Side-chain changes in a minibinder for cilia- and flagella-associated protein 52

A leucine on a strand near the target's N terminus sat at the heart of this site, where a strand and a helix of the starting binder came together. The target was isoform 2 of cilia- and flagella-associated protein 52 from Boreoeutheria, possibly a single domain of it, and the binder had 91 residues. All structures and binding effects described here were computed, and none was measured.

Target sequence: MEEQVLPELDVAELELQAVIGFNGHVPNGLKCHPDQEHLIYPLGCTVLIQAINTNEQNFLHGHGNNVSCVTISKEGDYIASGQVTFMGFKADIILWDFKKRELIARLSLHKGKIEALAFSPNDLYLVSLGGPDDGSVVVWSIAKRDAICGSPAAGLNVGNATSVVFSRCRDEMFVTAGNGTIRVWELDLPNRKIWPTECQTGQMKRIVLSTGMADDDSFFYLGTTTGDILKMNPKTKLLADTGPVKDKFSLGVSALRCLKMGGLLVGSGAGLLIFCKSPSYKPIKKVQLQGGITSITLRGEGHQFFVGTEESHIYRVNFTDFKETLIATCHFEAVQDIVFPL

Starting design: GKKKKEQTLLVRLKDEDGKPVYLIIFKIRGEPTDEMLKAVFKVNKVFLRDFNISEKKRKRSEKRLEKKLKRAFKKMRKTKEKILYVDHTVN

A model of the two together, with the target as the first chain:
């Protein structure tokens, strides 16, 4: 098991001041840790842990190819990250100890790409979704570091799932969504199986880009390429409402996060960040950012939150006034483009 | 100020498509030394390993980067410019 640590600089009058980078194209790749003091995000083959207030950085090296997804356990003790690889080769999932900054396990079963990851609310299980070459969903035991069970993510010739979110209240229910499929899954531990139920949207057919589960499991929400949102009932597996009807969000709803206080934070492919509520989904608050939005992650319950974009920018946003602060960018031209808070 | 010379060296590492992946920022006070150069190069080698390229390509990339860093340090010794840049594409 290869371990890499950034060398300590023991050279007088030389300081490593900062390392800046963020793979903004990774969907939901930017995460705020439950401790509210760290950001976790992909940079190449590396998972970066960055202290928000001090900018101290720790680099988790272990992936042999670009990181494709990152998630954090509910209590924050674990980070899970997935990677891409070449067609026909297994793509690793790495489980990390957050406090120790150490690799705990490599989970190798999916081929080509790890599309998405989610921890159960009790932190005992991890669900993983393989990319197009793989097409499977696997549930892992964290304690045993081994697979419990798996299933095809979608029916043959139907399409493919691209997102997974776990129930917020139940350790045995999660949802997947993508192109041509929306499923609620039940984990049946005694029989070591997962059981899907395909959700029904009637005439409302959409390609899903983003998924969010309400904190009380009352509904889950699906952001679409069309620029609207589908509200799904996980108990009935039926569409509850959809919107906006007019002025749909340009270039799709690429990021979505439910707030405990009610309502949704929505990010569009055109870089518009919005707060809205069902059933109209009309913007209550909005701000335009640079680059299509790919990540929205809450600090605590959402008094502050962070937004990542395809331009590899990281913004901090205060909920009350929706004022954004650019806190990270890797995009510089020569001298004039380098602006640091140093 | 008018105190010790202080320079910032910015190394931008780009993937094979020319996309920036890392911006690595060093502060150097006083005369840039060969010991500092070796340390800067050592740090950048850690990040070069994160690019998905063959070991043969990586070793050639390291060699090219070392040459760029040597030129940058030579320039830093001669100039009063406070900010110096190295752009490096891994291929």
């Amino acid at each position: 098991m290869e371990e890499q640590v950034l060398p300590e600089l023991d050279v007088a009058e030389l300081e490593l001041q900062a390392v800046i980078g963020f793979n903004g194209h990774v969907p939901n790749g930017l995460k705020c840790h439950p401790d509210q003091e760290h950001l976790i995000y992909p940079l190449g083959c590396t998972v970066l842990i960055q202290a928000i207030n001090t900018n101290e950085q720790n680099f988790l090296h272990g992936h042999g190819n670009n990181v494709s997804c990152v998630t954090i356990s509910k209590e924050g003790d674990y980070i899970a990250s997935g990677q891409v690889t070449f067609m026909g080769f297994k793509a690793d999932i790495i489980l990390w100890d957050f406090k120790k900054r150490e690799l705990i396990a490599r989970l190798s079963l999916h081929k080509g790409k790890i599309e998405a990851l989610a921890f159960s609310p009790n932190d005992l299980y991890l669900v993983s979704l393989g990319g197009p070459d793989d097409g499977s969903v696997v549930v892992w035991s964290i304690a045993k570091r081994d697979a419990i069970c798996g299933s095809p993510a979608a029916g043959l010739n139907v399409g493919n799932a691209t997102s997974v979110v776990f129930s917020r209240c139940r350790d045995e229910m999660f949802v997947t969504a993508g192109n041509g499929t929306i499923r609620v899954w039940e984990l049946d531990l005694p029989n070591r199986k997962i059981w899907p139920t395909e959700c029904q949207t009637g005439q409302m057919k959409r390609i899903v880009l983003s998924t969010g589960m309400a904190d009380d499991d009352s509904f889950f929400y699906l952001g679409t390429t069309t620029g609207d949102i589908l509200k799904m009932n996980p108990k009935t597996k039926l569409l509850a409402d959809t919107g906006p009807v007019k002025d749909k969000f340009s270039l799709g709803v690429s990021a979505l996060r439910c707030l405990k206080m009610g309502g949704l934070l929505v990010g569009s492919g055109a870089g518009l960040l919005i707060f809205c509520k069902s059933p109209s989904y009309k913007p209550i608050k909005k701000v335009q950012l640079q680059g299509g939005i790919t990540s929205i992650t809450l600090r605590g319950e959402g008094h502050q939150f962070f937004v990542g974009t395809e331009e590899s920018h990281i913004y901090r946003v205060n909920f009350t006034d929706f004022k954004e602060t650019l806190i990270a960018t890797c995009h510089f031209e020569a001298v004039q483009d380098i602006v640091f808070p140093l | 100020g008018k105190k010790k010379k202080e320079q910032t060296l910015l190394v931008r590492l780009k993937d094979e498509d020319g996309k920036p992946v890392y911006l690595i920022i060093f502060k150097i006070r006083g005369e840039p030394t060969d010991e500092m150069l070796k340390a800067v190069f050592k740090v950048n080698k850690v990040f070069l390993r994160d690019f998905n390229i063959s070991e043969k390509k990586r070793k050639r990339s390291e060699k090219r980067l070392e040459k760029k860093l040597k030129r940058a340090f030579k320039k830093m010794r001669k100039t009063k410019e406070k900010i110096l840049y190295v752009d490096h594409t891994v291929n």

That leucine was target L14. The binder's second strand paired with the target backbone from E13 to I20, its first helix lay along the target's N-terminal loop, and its first and third strands reached target F332 and V335 on a C-terminal helix.

Variant 1. L10A with I28L: predicted binding stayed about level with the starting design. On the first strand, L10 had only grazed target I338, whereas alanine rested against V335. On the second, leucine met target L14 as isoleucine had, and binder I25 lost contact with target I20. Small gains and losses may have cancelled, and neither change was kept.

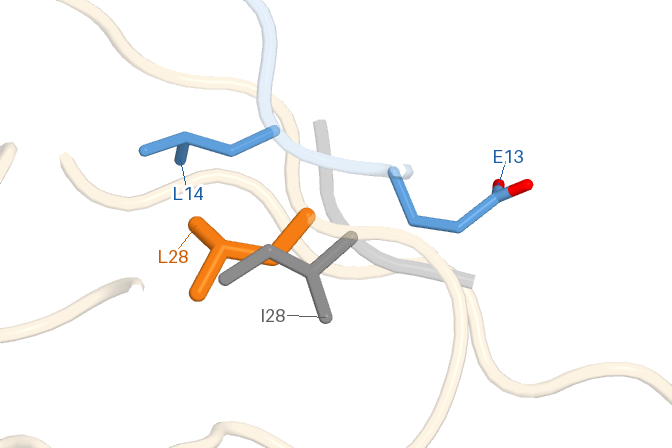
I28L beside target E13 and L14, with the old side chain gray, the new one orange and target residues blue. The close-ups each come from a single predicted structure, whose polar contacts are dashed; the text follows the consensus of the predictions, so the two can differ.

Variant 2. With R49K in the first helix, the predicted result was essentially no change in binding. Arginine had formed a salt bridge with target E2, while lysine lay against Q4 and hydrogen-bonded to it. One polar contact apparently substituted for another, and R49 stayed.

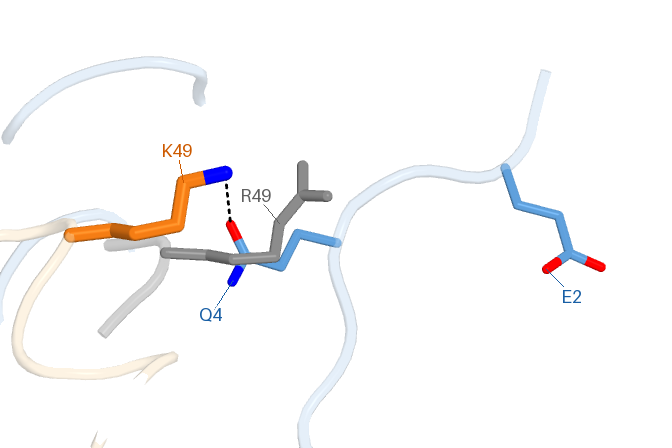
R49K with target E2 and Q4.

Variant 3. Carrying K42R, the binder was expected to be about as tight a partner as before. Lysine on the first helix had barely reached target P7, and arginine settled against its ring. The charge was the same and the added contact seemed to count for little, so the change was dropped.

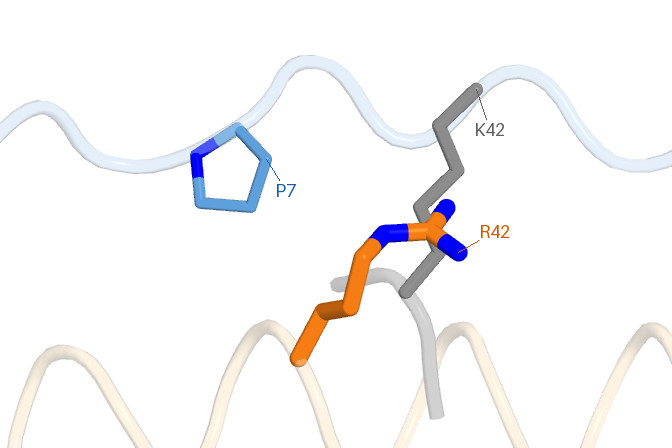
K42R next to target P7.

Variant 4. The V46F variant gained predicted affinity. Valine on the first helix had touched target L6 and P7; phenylalanine kept both and reached Q4, V5 and T46 as well. The broad ring probably gave the N-terminal loop more surface to lie against. This became the best design so far.

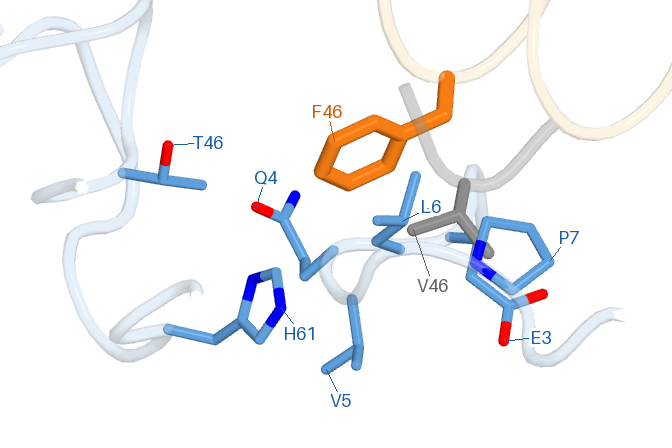
V46F among target E3 to P7, T46 and H61.

Variant 5. The computed effect of F26M, judged against the best design so far, was a reduction in binding. Both side chains reached from the second strand to target L9, L14 and L16, so the contact partners did not explain the loss. A flat, rigid ring may have filled this leucine cluster better than flexible methionine. F26 stayed.

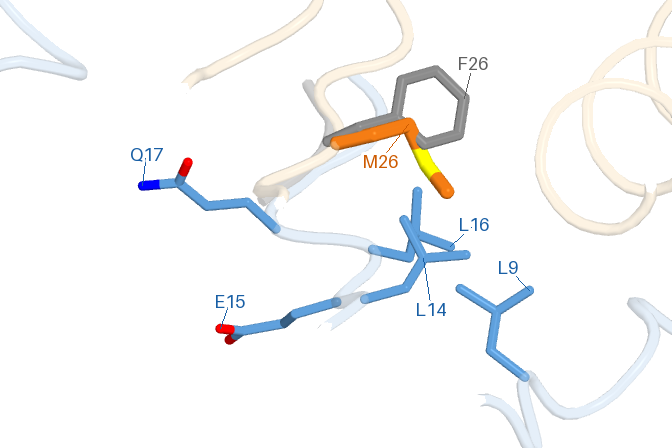
F26M with target L9 and L14 to Q17.

Variant 6. The binder was altered by V21A, and its modelled grip loosened. Valine on the second strand had only brushed target I20, G21 and C330, and alanine brushed those plus F22 and L43. Such faint contacts offered no clear cause, though valine's greater preference for strands may have mattered. V21 was retained.

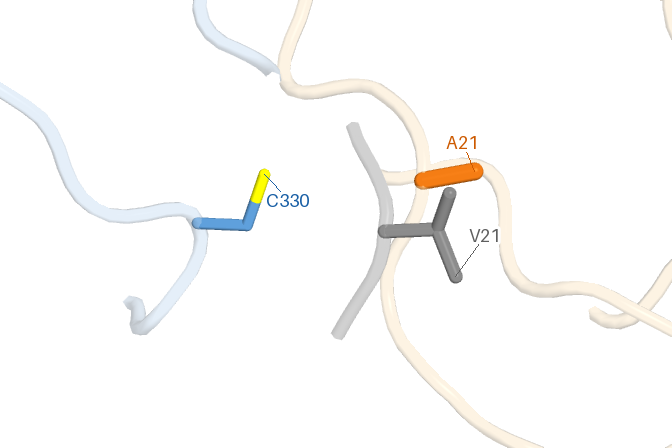
V21A near target C330.

Variant 7. I24K with V40S: predicted binding fell sharply. I24 on the second strand had lain against target V19, and V40 on the first helix against L14. The variant gave no reliable bound structure, so its contacts were unknown. Burying a charge or a hydroxyl against nonpolar side chains is usually costly, but either change or both could have been responsible. Both were discarded.

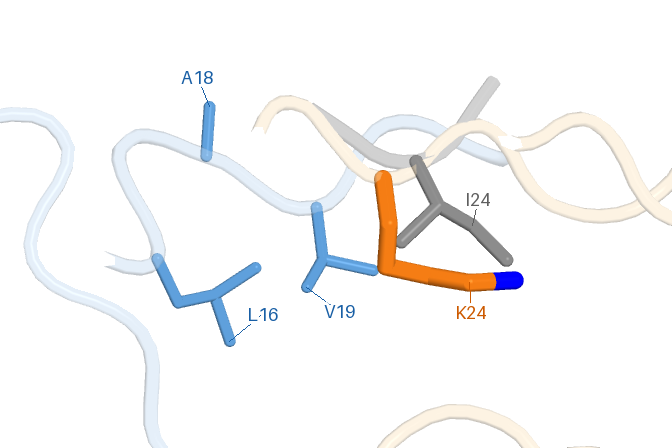
I24K with target L16, A18 and V19.

Variant 8. When the binder took on V40F alone, the predicted result was a large loss of binding. Again the complex could not be modelled with confidence. Phenylalanine was nonpolar like valine but much bulkier, suggesting that the space beside target L14 had little room to spare. V40 stayed.

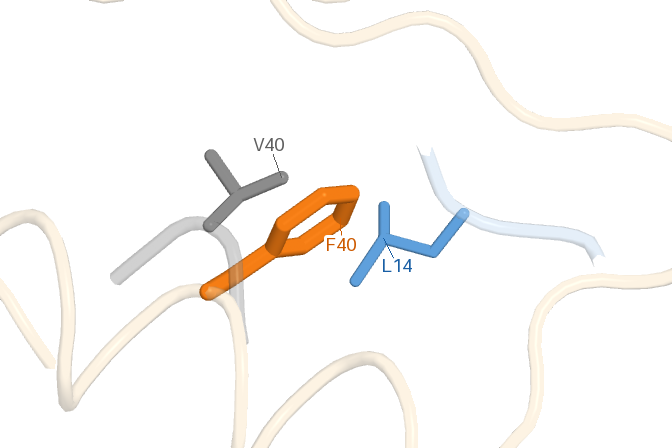
V40F beside target L14.

Variant 9. With F46L engineered in, the binder was predicted to be a looser partner. The ring had covered target Q4 to P7 and T46, whereas leucine only grazed H61. Binder V43, F47 and R49 also lost their respective contacts with target L9, L6 and E3. The ring thus appeared to hold the loop against the helix in a way that neither valine nor leucine matched, and F46 was kept.

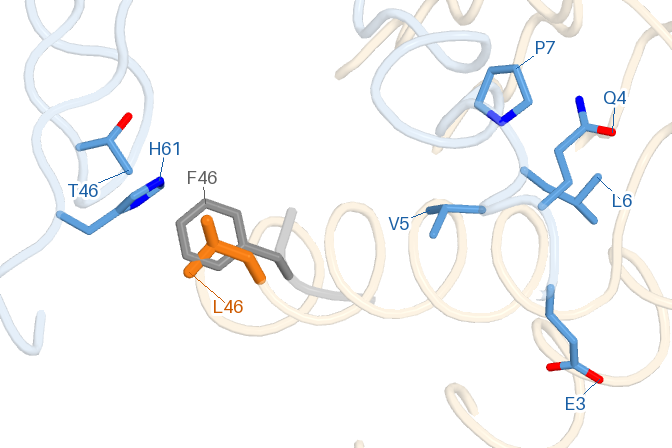
F46L among target E3 to P7, T46 and H61.

Variant 10. The variant combining L10A and F26Y gained predicted affinity. Alanine sat against target V335, where leucine had made only glancing contact with F332 and V335. Tyrosine kept phenylalanine's partners, target L9, L14 and L16. Binder T8, I25 and I83 picked up target V339, I338 and V335, respectively, while binder P20 left C330. The sheet may have settled closer to the C-terminal helix, though this variant could not separate the two changes. Both passed into the new best design so far.

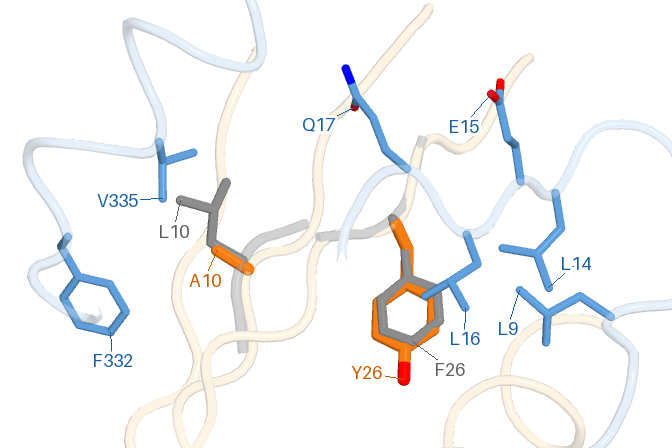
F26Y and L10A with target L9, L14 to Q17, F332 and V335.

Variant 11. The effect of D50N on predicted binding was an improvement. In the best design so far, this first-helix aspartate lay against target G44. Asparagine kept that contact and added a backbone hydrogen bond with target N66, while binder F46 gained contact with target C45 and T46. A neutral amide was probably easier to bury against these loops than a carboxylate. N50 was carried forward.

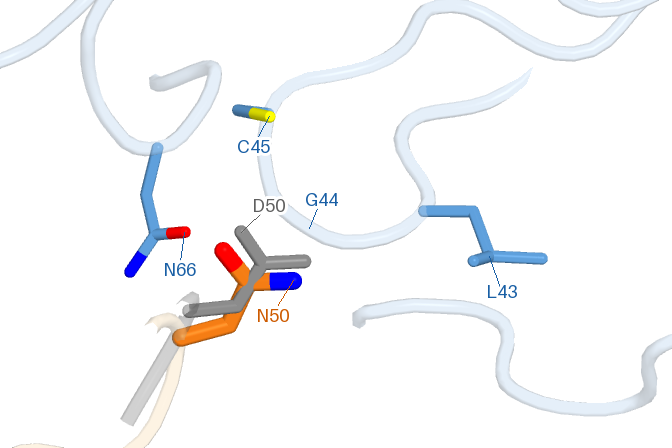
D50N with target L43, G44, C45 and N66.

Variant 12. Y85K altered the third strand and left the modelled grip about as it was. Tyrosine had touched target F332 and V335; lysine touched only F332, which binder A10 now reached too. Lysine's hydrocarbon stem may have replaced enough of the ring's surface. Y85 remained.

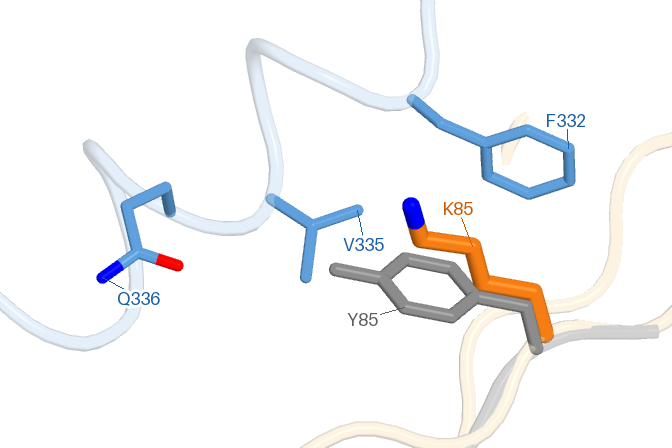
Y85K with target F332, V335 and Q336.

Variant 13. R49K, now on the updated design: predicted binding hardly moved. Arginine had rested on target E3, lysine moved to Q4, and binder F46 lost touch with target T46. As in variant 2, either long basic side chain seemed to suit this stretch of loop, and R49 stayed.

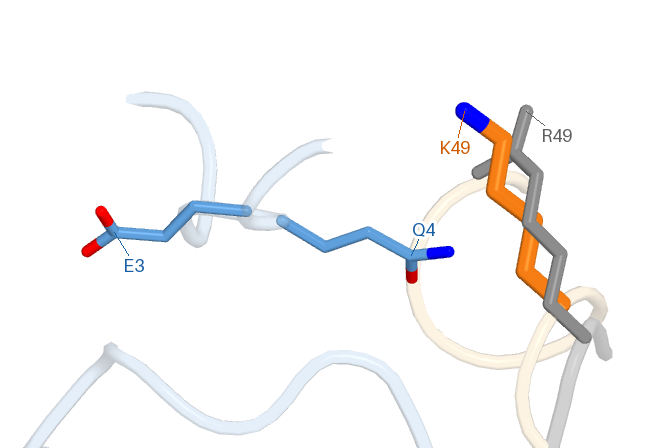
R49K with target E3 and Q4.

Variant 14. When the binder took on Y26F, restoring the starting residue, the predicted result was stronger binding. The partners remained target L9, L14 and L16, so any explanation was indirect: tyrosine's hydroxyl may have been poorly accommodated among leucines. This hinted that L10A had supplied the gain in variant 10, although it was never tested alone and had brought no gain alongside I28L. The design with F26 became the best so far.

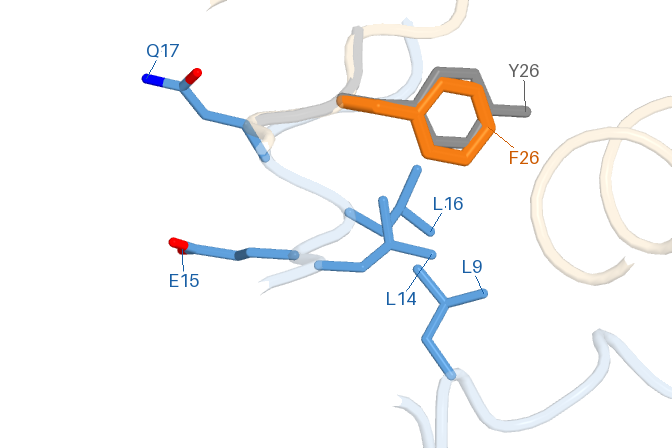
Y26F with target L9 and L14 to Q17.

Variant 15. With L23E and F46L engineered in together, the binder was predicted to be a far looser partner. On the second strand, glutamate kept the backbone pairing with target I20 and the contact with F332, but lost leucine's packing against I20, C330 and V335. Leucine at binder position 46 retained only target L6 from the ring's broad footprint. Binder T8 and A10 left the C-terminal helix and R12 lost its hydrogen bond to target C330, although binder K14 and P20 gained contacts nearby. F46L had already hurt alone, and a charge in a nonpolar patch plausibly added to the loss. Neither change was kept.

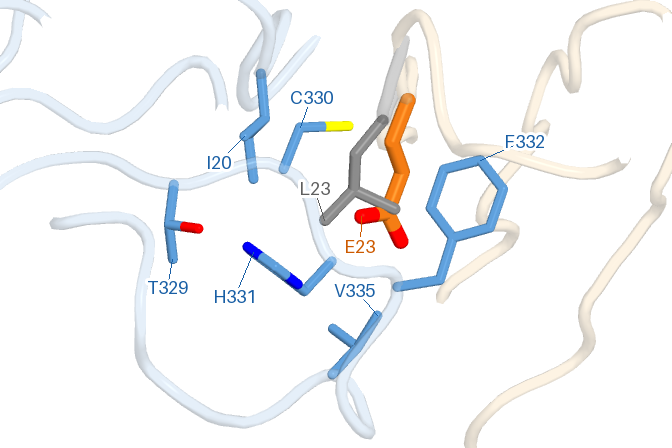
L23E with target I20, T329 to F332 and V335.

Variant 16. The K27Y variant roughly kept the predicted affinity of the best design so far. Both residues paired with target E15 through the backbone, which likely explained the tolerance for such different side chains. Binder R29 gained a salt bridge with target E13 to no evident benefit, and K27 stayed.

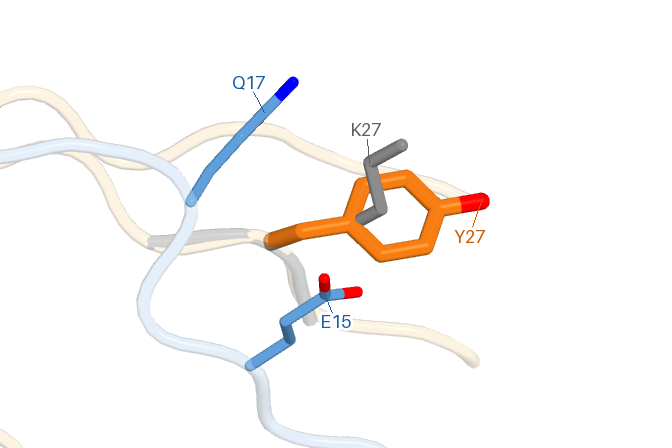
K27Y with target E15 and Q17.

Variant 17. The computed effect of F47Y was a large reduction in binding. Phenylalanine on the first helix had nestled among target L6, V19 and L43, and tyrosine lost L43. Binder R12 lost its hydrogen bond to target C330 and Y22 left G21, while I25 gained A18. The hydroxyl probably fitted poorly in this nonpolar pocket and shifted the binder. F47 was retained.

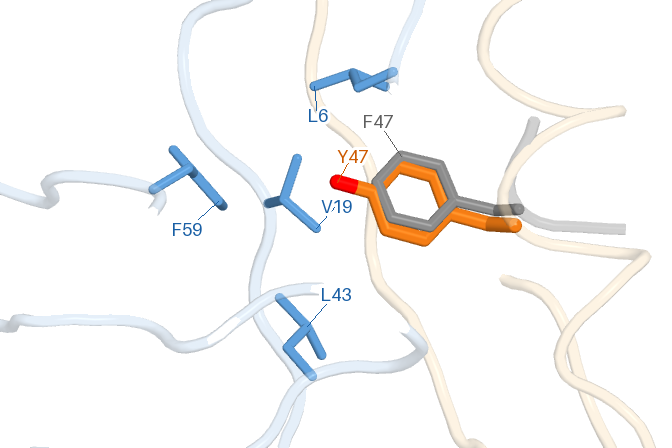
F47Y with target L6, V19, L43 and F59.

The best design overall was variant 14, which differed from the start by L10A, V46F and D50N. Its predicted binding was far better, and its interface was modelled with confidence.

Final design: GKKKKEQTLAVRLKDEDGKPVYLIIFKIRGEPTDEMLKAVFKVNKFFLRNFNISEKKRKRSEKRLEKKLKRAFKKMRKTKEKILYVDHTVN

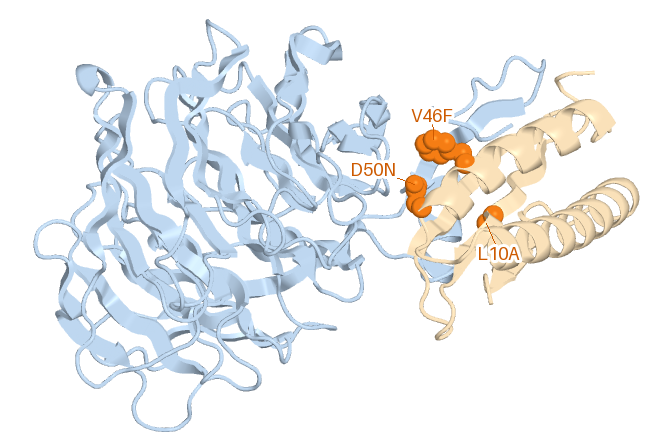
The whole final complex, with the target pale blue, the binder pale orange and the side chains that differ from the start as orange spheres.

The predictions favored a binder strand paired with target E13 to I20 and flanked by well-fitted nonpolar side chains. They favored phenylalanine at binder position 46 to cover the N-terminal loop, at 26 among target L9, L14 and L16, and at 47 against target L6, V19 and L43. Neutral asparagine was preferred at binder position 50, and valine at 21 and 40. Less certainly, because they were changed only in pairs, binder position 10 suited alanine, and 23 and 24 suited branched nonpolar residues. Binder positions 27, 42, 49 and 85 tolerated the substitutions tried. The predictions argued against a ring hydroxyl at 26 or 47, methionine at 26, a smaller side chain at 21 or 46, extra bulk at 40 and, tentatively, charged or polar groups at 23, 24 and 40.